# Editing an antibody Fv against a bacterial DNA-binding protein

The target, a bacterial DNA-binding protein or one domain of it: MNQEVLDNLQLAERWKLIGTQTAIAKRFQRLRALPKSNPRHLKAFKIGNQARYRLLDIMEYEDRNAQRSRRTIGSNQASR

The starting Fv: VH: QVQLVESGGGVVQPGGSLRLSCAASGFTFSSSFMHWVRQVPGKGLEWVAIILTGLGLTYYADSVQGRFTISRDNSKKTLFLRMNSLRAEDTAVYYCAKDDRDLEGLDYWGQGTLVTVSS VL: DIQMTQSPSTLSASVGDRVTITCRASQGINIYLAWYQQKPGKAPKLLIYKASNLHSGVPSRFSGSGSGTEFTLTITSLQPEDFATYYCQQIAYGFTFGQGTKVEIK

Modelled complex:
């Protein structure tokens, strides 16, 4: 069952990111700070002071950034 | 002027299949998220499915997961809903709707097409 | 699953009345709520997005407010064309609609 809202740790696990929790959180912070017109803009909302990500917004990010995500996470999609 | 026109509704027996179409015009179809929403006559709205743009990622209501398939043909500006293993509770008017990512709402809807599942 | 509860189910009002419809979410949805109007035999029409923003072409007598779990749609001076059914929809955890509120002429 897919979670409909993710936190930073769950998103990092989904994207199989390598690094410290601090470095990953700072990377996500930079992506959230990008202009909305930038395809790498990471949309989020807050619960208290904590960032949260709707599954729809993560799917949208993945949908528009497929080539960059594949290069970052693993092999080129050419095999698939 | 944005227009969405559904077609393909009709009467079908339980267990049967049907494919709905939604013809789109007046906006950049290939860059819009698209939804199906249904409504049992005299009852409320029920969200059915969404399809995104690039990879065409999809997400379904639990009530239709595994039975319905949302798809799109960007070159024909057409949205589809293939419905398999139909049940009486699938009887409804089916609307296609355009999602506006900035608004985060269904800003344009078609007039709907009626699907009746009965023996 | 998130539950969206509208109240009242039916509301009787006269032209010129101030009408308030409430939508409650079973868990926090921030501002990710839309309001729709539907007249008999017609498709729904978007009124309010992100809890409080008027969609283009919607009269200023409509307003939305709220965040978290409780939201309201207000019509400050009901007009004859406003007799309809109103739906809220949450879009934080999927796309769940409320059951609807029918606004009828008194």
């Amino acid at each position: 069952m897919n979670q409909e809202v993710l936190d930073n740790l769950q998103l990092a696990e989904r994207w199989k990111l390598i690094g410290t929790q601090t470095a990953i959180a700072k990377r996500f912070q930079r992506l959230r700070a990008l202009p909305k017109s930038n395809p790498r803009h990471l949309k989020a909302f807050k619960i208290g002071n904590q960032a949260r990500y709707r599954l729809l917004d993560i799917m949208e990010y993945e949908d528009r950034n497929a080539q960059r995500s594949r290069r970052t996470i693993g092999s080129n999609q050419a095999s698939r | 002027q944005v227009q969405l026109v559904e077609s393909g509704g009709g009467v079908v027996q339980p267990g049967g299949s049907l494919r709905l179409s939604c013809a789109a015009s007046g906006f950049t179809f290939s860059s819009s998220f698209m939804h199906w929403v249904r409504q049992v006559p005299g009852k409320g709205l029920e969200w059915v499915a969404i399809i995104l743009t690039g990879l065409g990622l999809t997400y379904y209501a639990d009530s239709v997961q595994g039975r319905f398939t949302i798809s799109r043909d960007n070159s024909k500006k057409t949205l589809f809903l293939r419905m398999n293993s139909l049940r009486a509770e699938d009887t409804a008017v089916y609307y296609c709707a355009k999602d506006d990512r900035d608004l985060e709402g269904l800003d344009y809807w078609g007039q709907g097409t009626l699907v009746t599942v009965s023996s | 699953d998130i539950q969206m509860t509208q109240s009242p189910s039916t509301l009787s009002a006269s032209v010129g009345d101030r009408v308030t419809i409430t939508c409650r979410a079973s868990q926090g949805i921030n501002i990710y709520l839309a309001w729709y109007q539907q007249k008999p035999g017609k498709a729904p029409k978007l009124l309010i997005y992100k809890a409080s923003n008027l969609h283009s072409g919607v009269p200023s007598r409509f307003s939305g407010s709220g965040s978290g779990t409780e939201f309201t749609l207000t019509i400050t001076s009901l007009q004859p064309e406003d007799f309809a059914t109103y739906y809220c929809q949450q879009i934080a955890y999927g796309f769940t609609f409320g059951q609807g509120t029918k606004v009828e002429i008194k």

Binder residues carry H: (heavy chain) or L: (light chain), and target residues have no prefix. Numbering is sequential along each chain. All structures and outcomes here are computed predictions, not laboratory measurements.

The site centers on a helix bearing nonpolar L56 and M59 beside acidic D57, E60, E62 and D63. Nearby lie basic K43 and R54, a strand carrying F45, and a loop with E4 and V5. Each mutant is made from the incumbent, the best design so far, and compared with it.

## Mutant 1: L to R at position H:57, A to L at L:92, G to Y at L:94

Would these edits be a step backward for this binder?

Prediction: No, a step forward. H:R57 keeps leucine's contact with M59, hydrogen-bonds to its backbone and forms salt bridges with E62 and D63, despite positive R14 nearby. The larger L:L92 rests against V5, F45 and R54, while L:Y94 reaches E4 and L56. Charge pairing and fuller packing probably contribute, though no edit is isolated. All three carry forward.

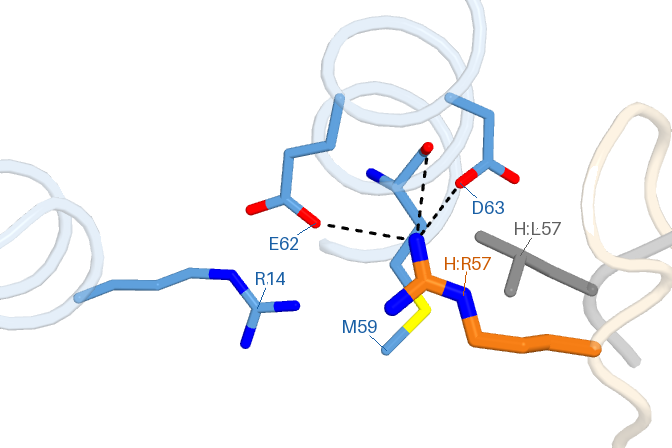
L to R at position H:57, with the old side chain gray, the new one orange, and target R14, M59, E62 and D63 blue. Only one of the repeated predictions is pictured each time, with dashes for its possible hydrogen bonds; the text follows the consensus of the predictions, so the two can differ.

## Mutant 2: L to I at position H:55, Y to R at L:94

Does this mutant bind less or more avidly than the incumbent?

Prediction: About equally avidly. H:I55 only grazes D63, where leucine packs. L:R94 gains a salt bridge with E4 but gives up tyrosine's contact with L56. Gains and losses may cancel, and the incumbent stays.

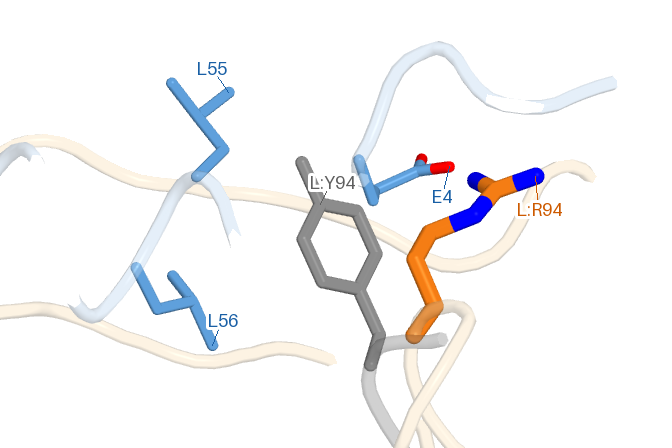
Y to R at position L:94, with target E4, L55 and L56.

## Mutant 3: R to K at position H:101, N to K at L:30

Do these edits hurt or help binding?

Prediction: They hurt. In the incumbent, H:R101 makes a backbone hydrogen bond with K43, while L:N30 touches F45 and bonds to the K46 backbone. Added positive charge near K46 may be unwelcome, but the mutant lacks a reliable pose to check. Neither edit is kept.

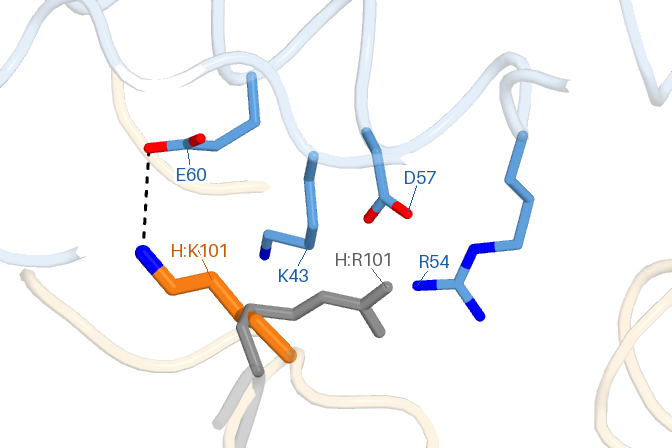
R to K at position H:101, with target K43, R54, D57 and E60.

## Mutant 4: R to F at position H:57, R to W at H:101, E to D at H:104

Will these edits let the binder engage the target more strongly?

Prediction: No, far less strongly. The mutant cannot be placed confidently, so the clues are the old contacts. Phenylalanine cannot replace the salt bridges of H:R57, tryptophan adds bulk near K43, and aspartate may fall short of K43 and R54, the partners of H:E104. The incumbent stays.

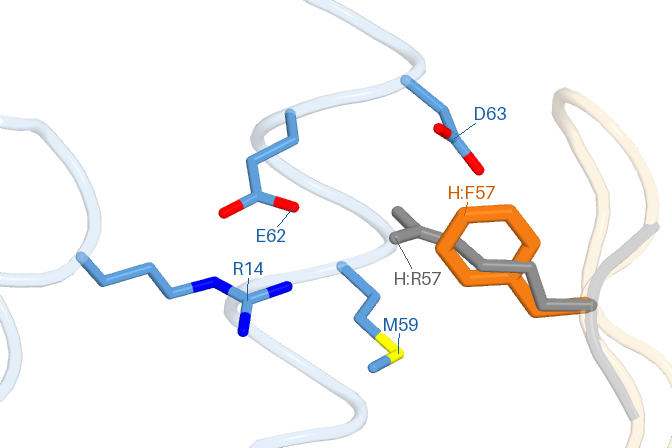
R to F at position H:57, overlaid on the incumbent's pose, with target R14, M59, E62 and D63.

## Mutant 5: F to D at position H:33, L to P at H:55, L to V at L:92

Is this mutant an upgrade over the incumbent for binding?

Prediction: No, a large downgrade, and it is dropped. No dependable pose emerges. Aspartate probably repels E60, which H:F33 lies against. Proline may distort the loop beside D63, and valine has less reach toward V5, F45 and R54.

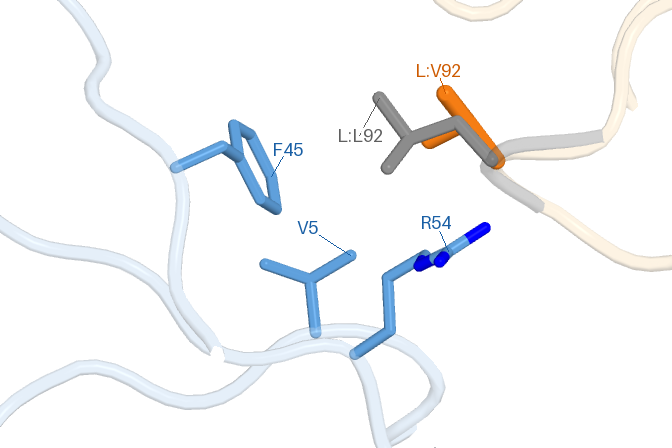
L to V at position L:92, overlaid on the incumbent's pose, with target V5, F45 and R54.

## Mutant 6: R to E at position H:57, Y to E at H:59

Would this pair set the binder back?

Prediction: Yes, binding worsens greatly. The new geometry is uncertain, but reversing the charge at H:57 likely turns attraction to E62 and D63 into repulsion. A second acid replaces the ring covering L56 and M59. Both edits are discarded.

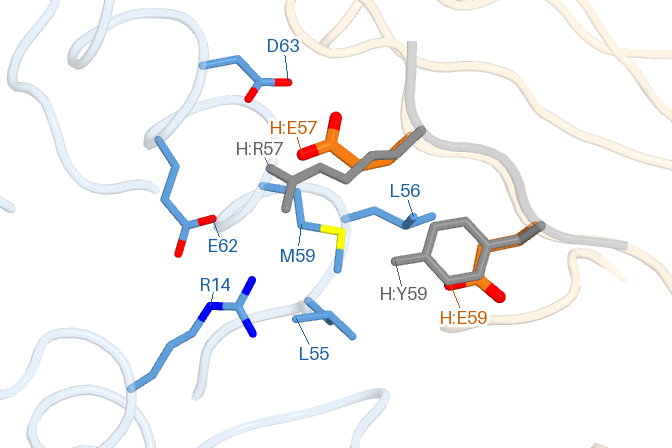
R to E at position H:57 and Y to E at H:59, overlaid on the incumbent's pose, with target R14, L56, M59, E62 and D63.

## Mutant 7: R to E at position H:57, E to P at H:104, Y to D at L:94

Is the target bound less or more avidly than by the incumbent?

Prediction: Far less avidly, with no trustworthy pose. The charge reversal at H:57 returns, proline cannot form salt bridges with K43 and R54, and aspartate replaces a ring lying against acidic E4. Charge matching plausibly suffers in all three places. The incumbent stays.

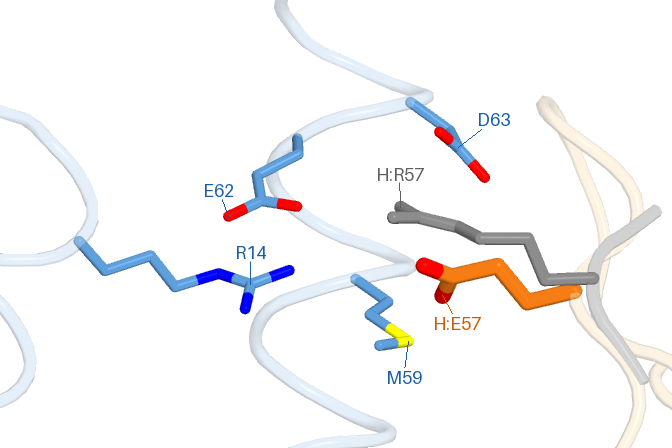
R to E at position H:57, overlaid on the incumbent's pose, with target R14, M59, E62 and D63.

## Mutant 8: T to A at position H:53, L to T at H:55, R to M at H:101

Does this combination hurt or help binding?

Prediction: It hurts, and is not kept. In the incumbent, H:T53 only brushes E60 and D63, H:L55 leans on D63, and H:R101 bonds to K43. Reduced packing, or losing a positive charge near the acidic helix, could matter, but the mutant's contacts are unresolved.

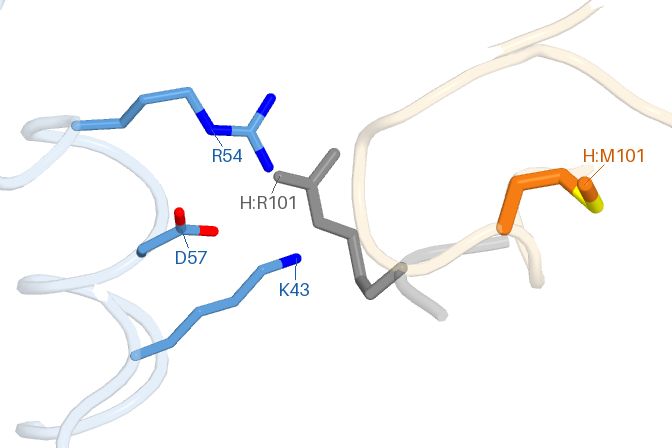
R to M at position H:101, with target K43, R54 and D57.

## Mutant 9: F to W at position H:33, G to E at L:28

Will this pair let the binder engage the target more strongly?

Prediction: Yes, more strongly. H:W33 keeps phenylalanine's packing against E60, adds a hydrogen bond to it and reaches L56. A larger ring with an NH donor seems suited to this partly nonpolar, partly acidic patch. L:E28 meets I47, where glycine has no steady contact, so credit may be shared. Both carry forward, although H:R57 and H:Y59 each lose a contact with M59.

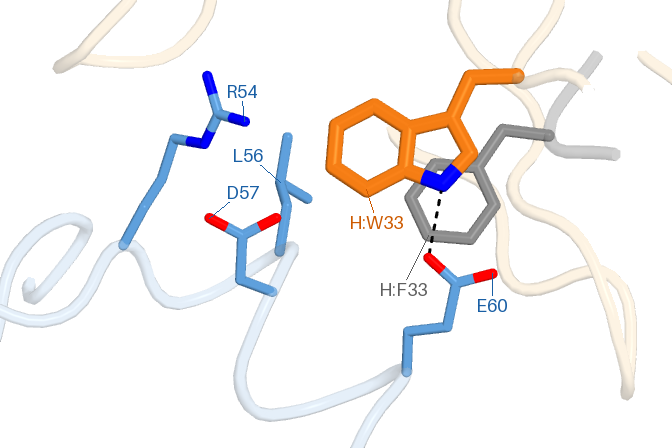
F to W at position H:33, with target R54, L56, D57 and E60.

## Mutant 10: G to Y at position H:54, D to L at H:99, I to L at L:29

Are these edits an upgrade for binding?

Prediction: Yes, an upgrade. Where glycine has no lasting contact, H:Y54 lies across E60, D63 and R64 and makes a backbone hydrogen bond with E60. H:L99 and L:L29 merely skim R54 and I47, respectively. Neighboring residues pack more against the helix, while H:R101 loses a salt bridge with E60. The new ring is the likeliest contributor, but is not tested alone. All three carry forward.

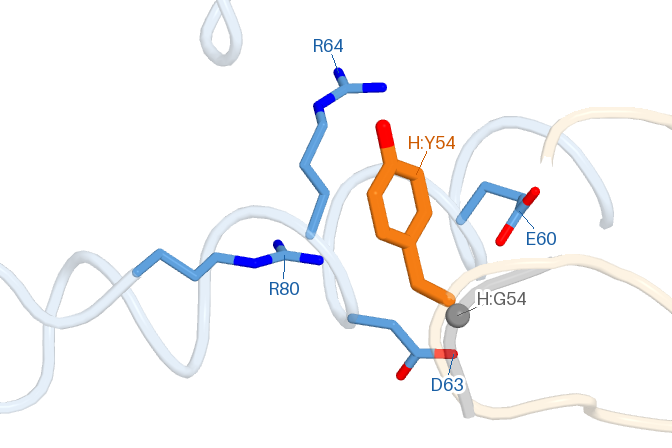
G to Y at position H:54, with target E60, D63, R64 and R80.

## Mutant 11: Y to G at position H:54, L to E at H:55, L to A at L:92

Would this mutant be a step backward?

Prediction: Yes, binding worsens sharply, and no convincing pose is found. Glycine removes the ring covering E60, D63 and R64, alanine likely withdraws from F45, and H:E55 may repel D63. The incumbent stays.

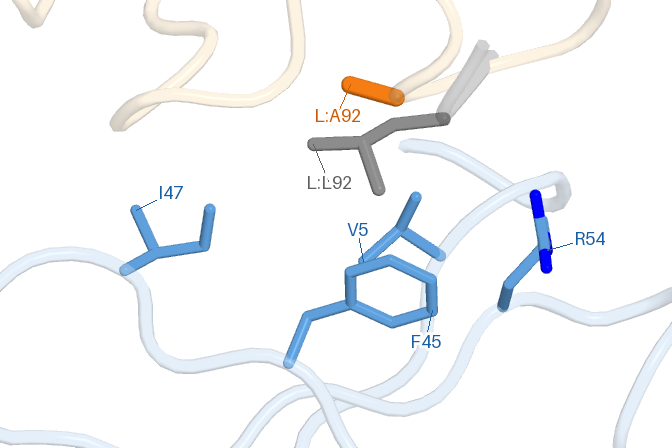
L to A at position L:92, overlaid on the incumbent's pose, with target V5, F45, I47 and R54.

## Mutant 12: Y to W at position H:54, Y to D at H:59

Does this mutant bind less or more avidly than the incumbent?

Prediction: More avidly. H:W54 covers the same three residues as tyrosine, without the backbone hydrogen bond. H:D59 loses touch with L56, while H:L52 and H:R57 gain contacts with M59. These changes do not clearly explain the improvement. Both edits carry forward, and tolerance of an acid at H:59 suggests that H:57 is the greater problem in mutant 6.

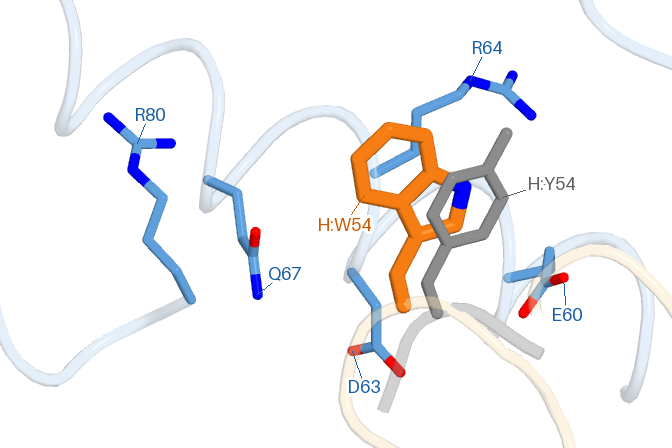
Y to W at position H:54, with target E60, D63, R64, Q67 and R80.

## Mutant 13: D to S at position H:102, Y to F at L:32, Y to M at L:93

Do these edits hurt or help binding?

Prediction: They hurt badly. H:S102 loses a marginal contact with K36, and L:F32 keeps F45 while adding R54. L:M93 retains E4 but trades V5 for L55 and L56. Meanwhile H:W33, H:I50 and H:L52 each lose a helix contact, so the edits may unsettle the heavy chain's fit. None is kept.

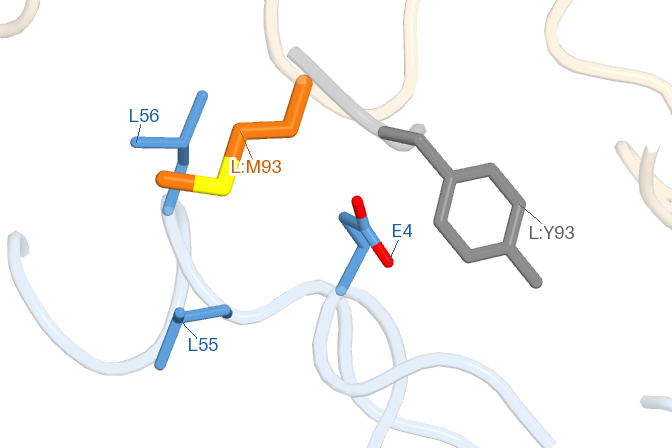
Y to M at position L:93, with the incumbent overlaid on the new pose beside target E4, L55 and L56.

## Mutant 14: R to A at position H:57, L to T at L:92

Will this mutant engage the target more strongly?

Prediction: No, far less strongly. H:A57 hardly reaches M59 and forms neither of arginine's salt bridges. The pose shifts, and H:W33 loses its hydrogen bond to E60. Because L:T92 still contacts F45 and adds R54, the missing arginine seems the likelier cause. The incumbent stays.

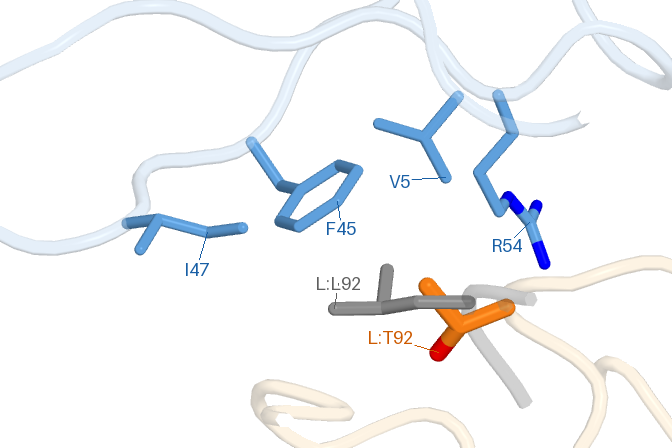
L to T at position L:92, with target V5, F45, I47 and R54.

## Mutant 15: Y to R at position L:32, Y to D at L:93, F to Y at L:95

Is this combination an upgrade for binding?

Prediction: No, a steep downgrade, and it is dropped. Without a credible pose, the reasons are tentative. L:R32 replaces a ring against F45 with a charge near basic residues, L:D93 may repel E4, and L:Y95 brings a hydroxyl toward nonpolar L56.

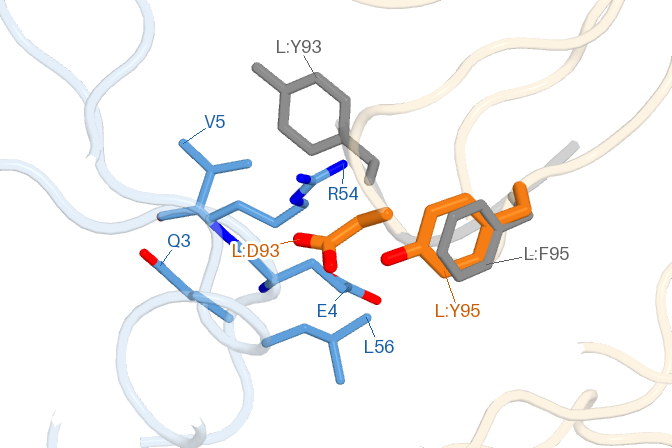
Y to D at position L:93 and F to Y at L:95, overlaid on the incumbent's pose, with target Q3, E4, V5, R54 and L56.

## The final design

Mutant 12 is the overall best, predicted to bind far better than the start: VH: QVQLVESGGGVVQPGGSLRLSCAASGFTFSSSWMHWVRQVPGKGLEWVAIILTWLGRTDYADSVQGRFTISRDNSKKTLFLRMNSLRAEDTAVYYCAKLDRDLEGLDYWGQGTLVTVSS VL: DIQMTQSPSTLSASVGDRVTITCRASQELNIYLAWYQQKPGKAPKLLIYKASNLHSGVPSRFSGSGSGTEFTLTITSLQPEDFATYYCQQILYYFTFGQGTKVEIK

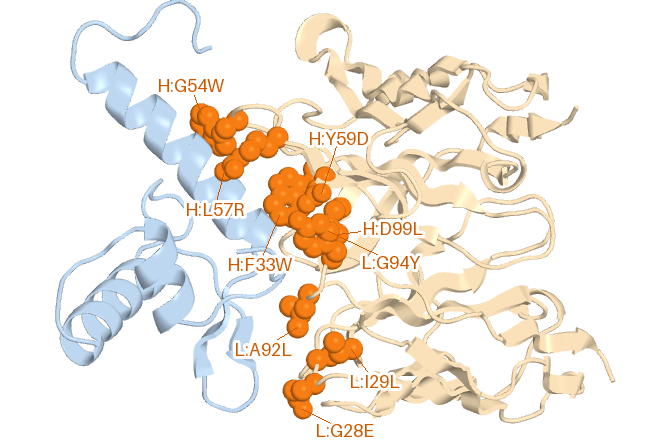
The final complex, with the target pale blue, the binder pale orange, and side chains that differ from the start as orange spheres.

## What this target wants from a binder

Along the acidic helix, the predictions favor large aromatics at H:33 and H:54, with tryptophan in the best design at both, and arginine at H:57 to pair with E62 and D63. They also favor keeping H:R101, which ends up paired with D57, and H:E104 opposite K43 and R54.

On the light chain, they favor aromatic or nonpolar packing: L:Y32 and L:L92 against F45, L:Y93 against E4 and V5, and L:F95 against L56. Position L:94 appears to accept tyrosine or arginine.

They disfavor acids at H:33, H:55, H:57, L:93 and L:94, which face target acids, as well as shrinking H:54 or L:92. Acids are tolerated at H:59 and L:28, so placement seems to matter more than net charge. Since every mutant combines edits, each single-position preference remains an inference.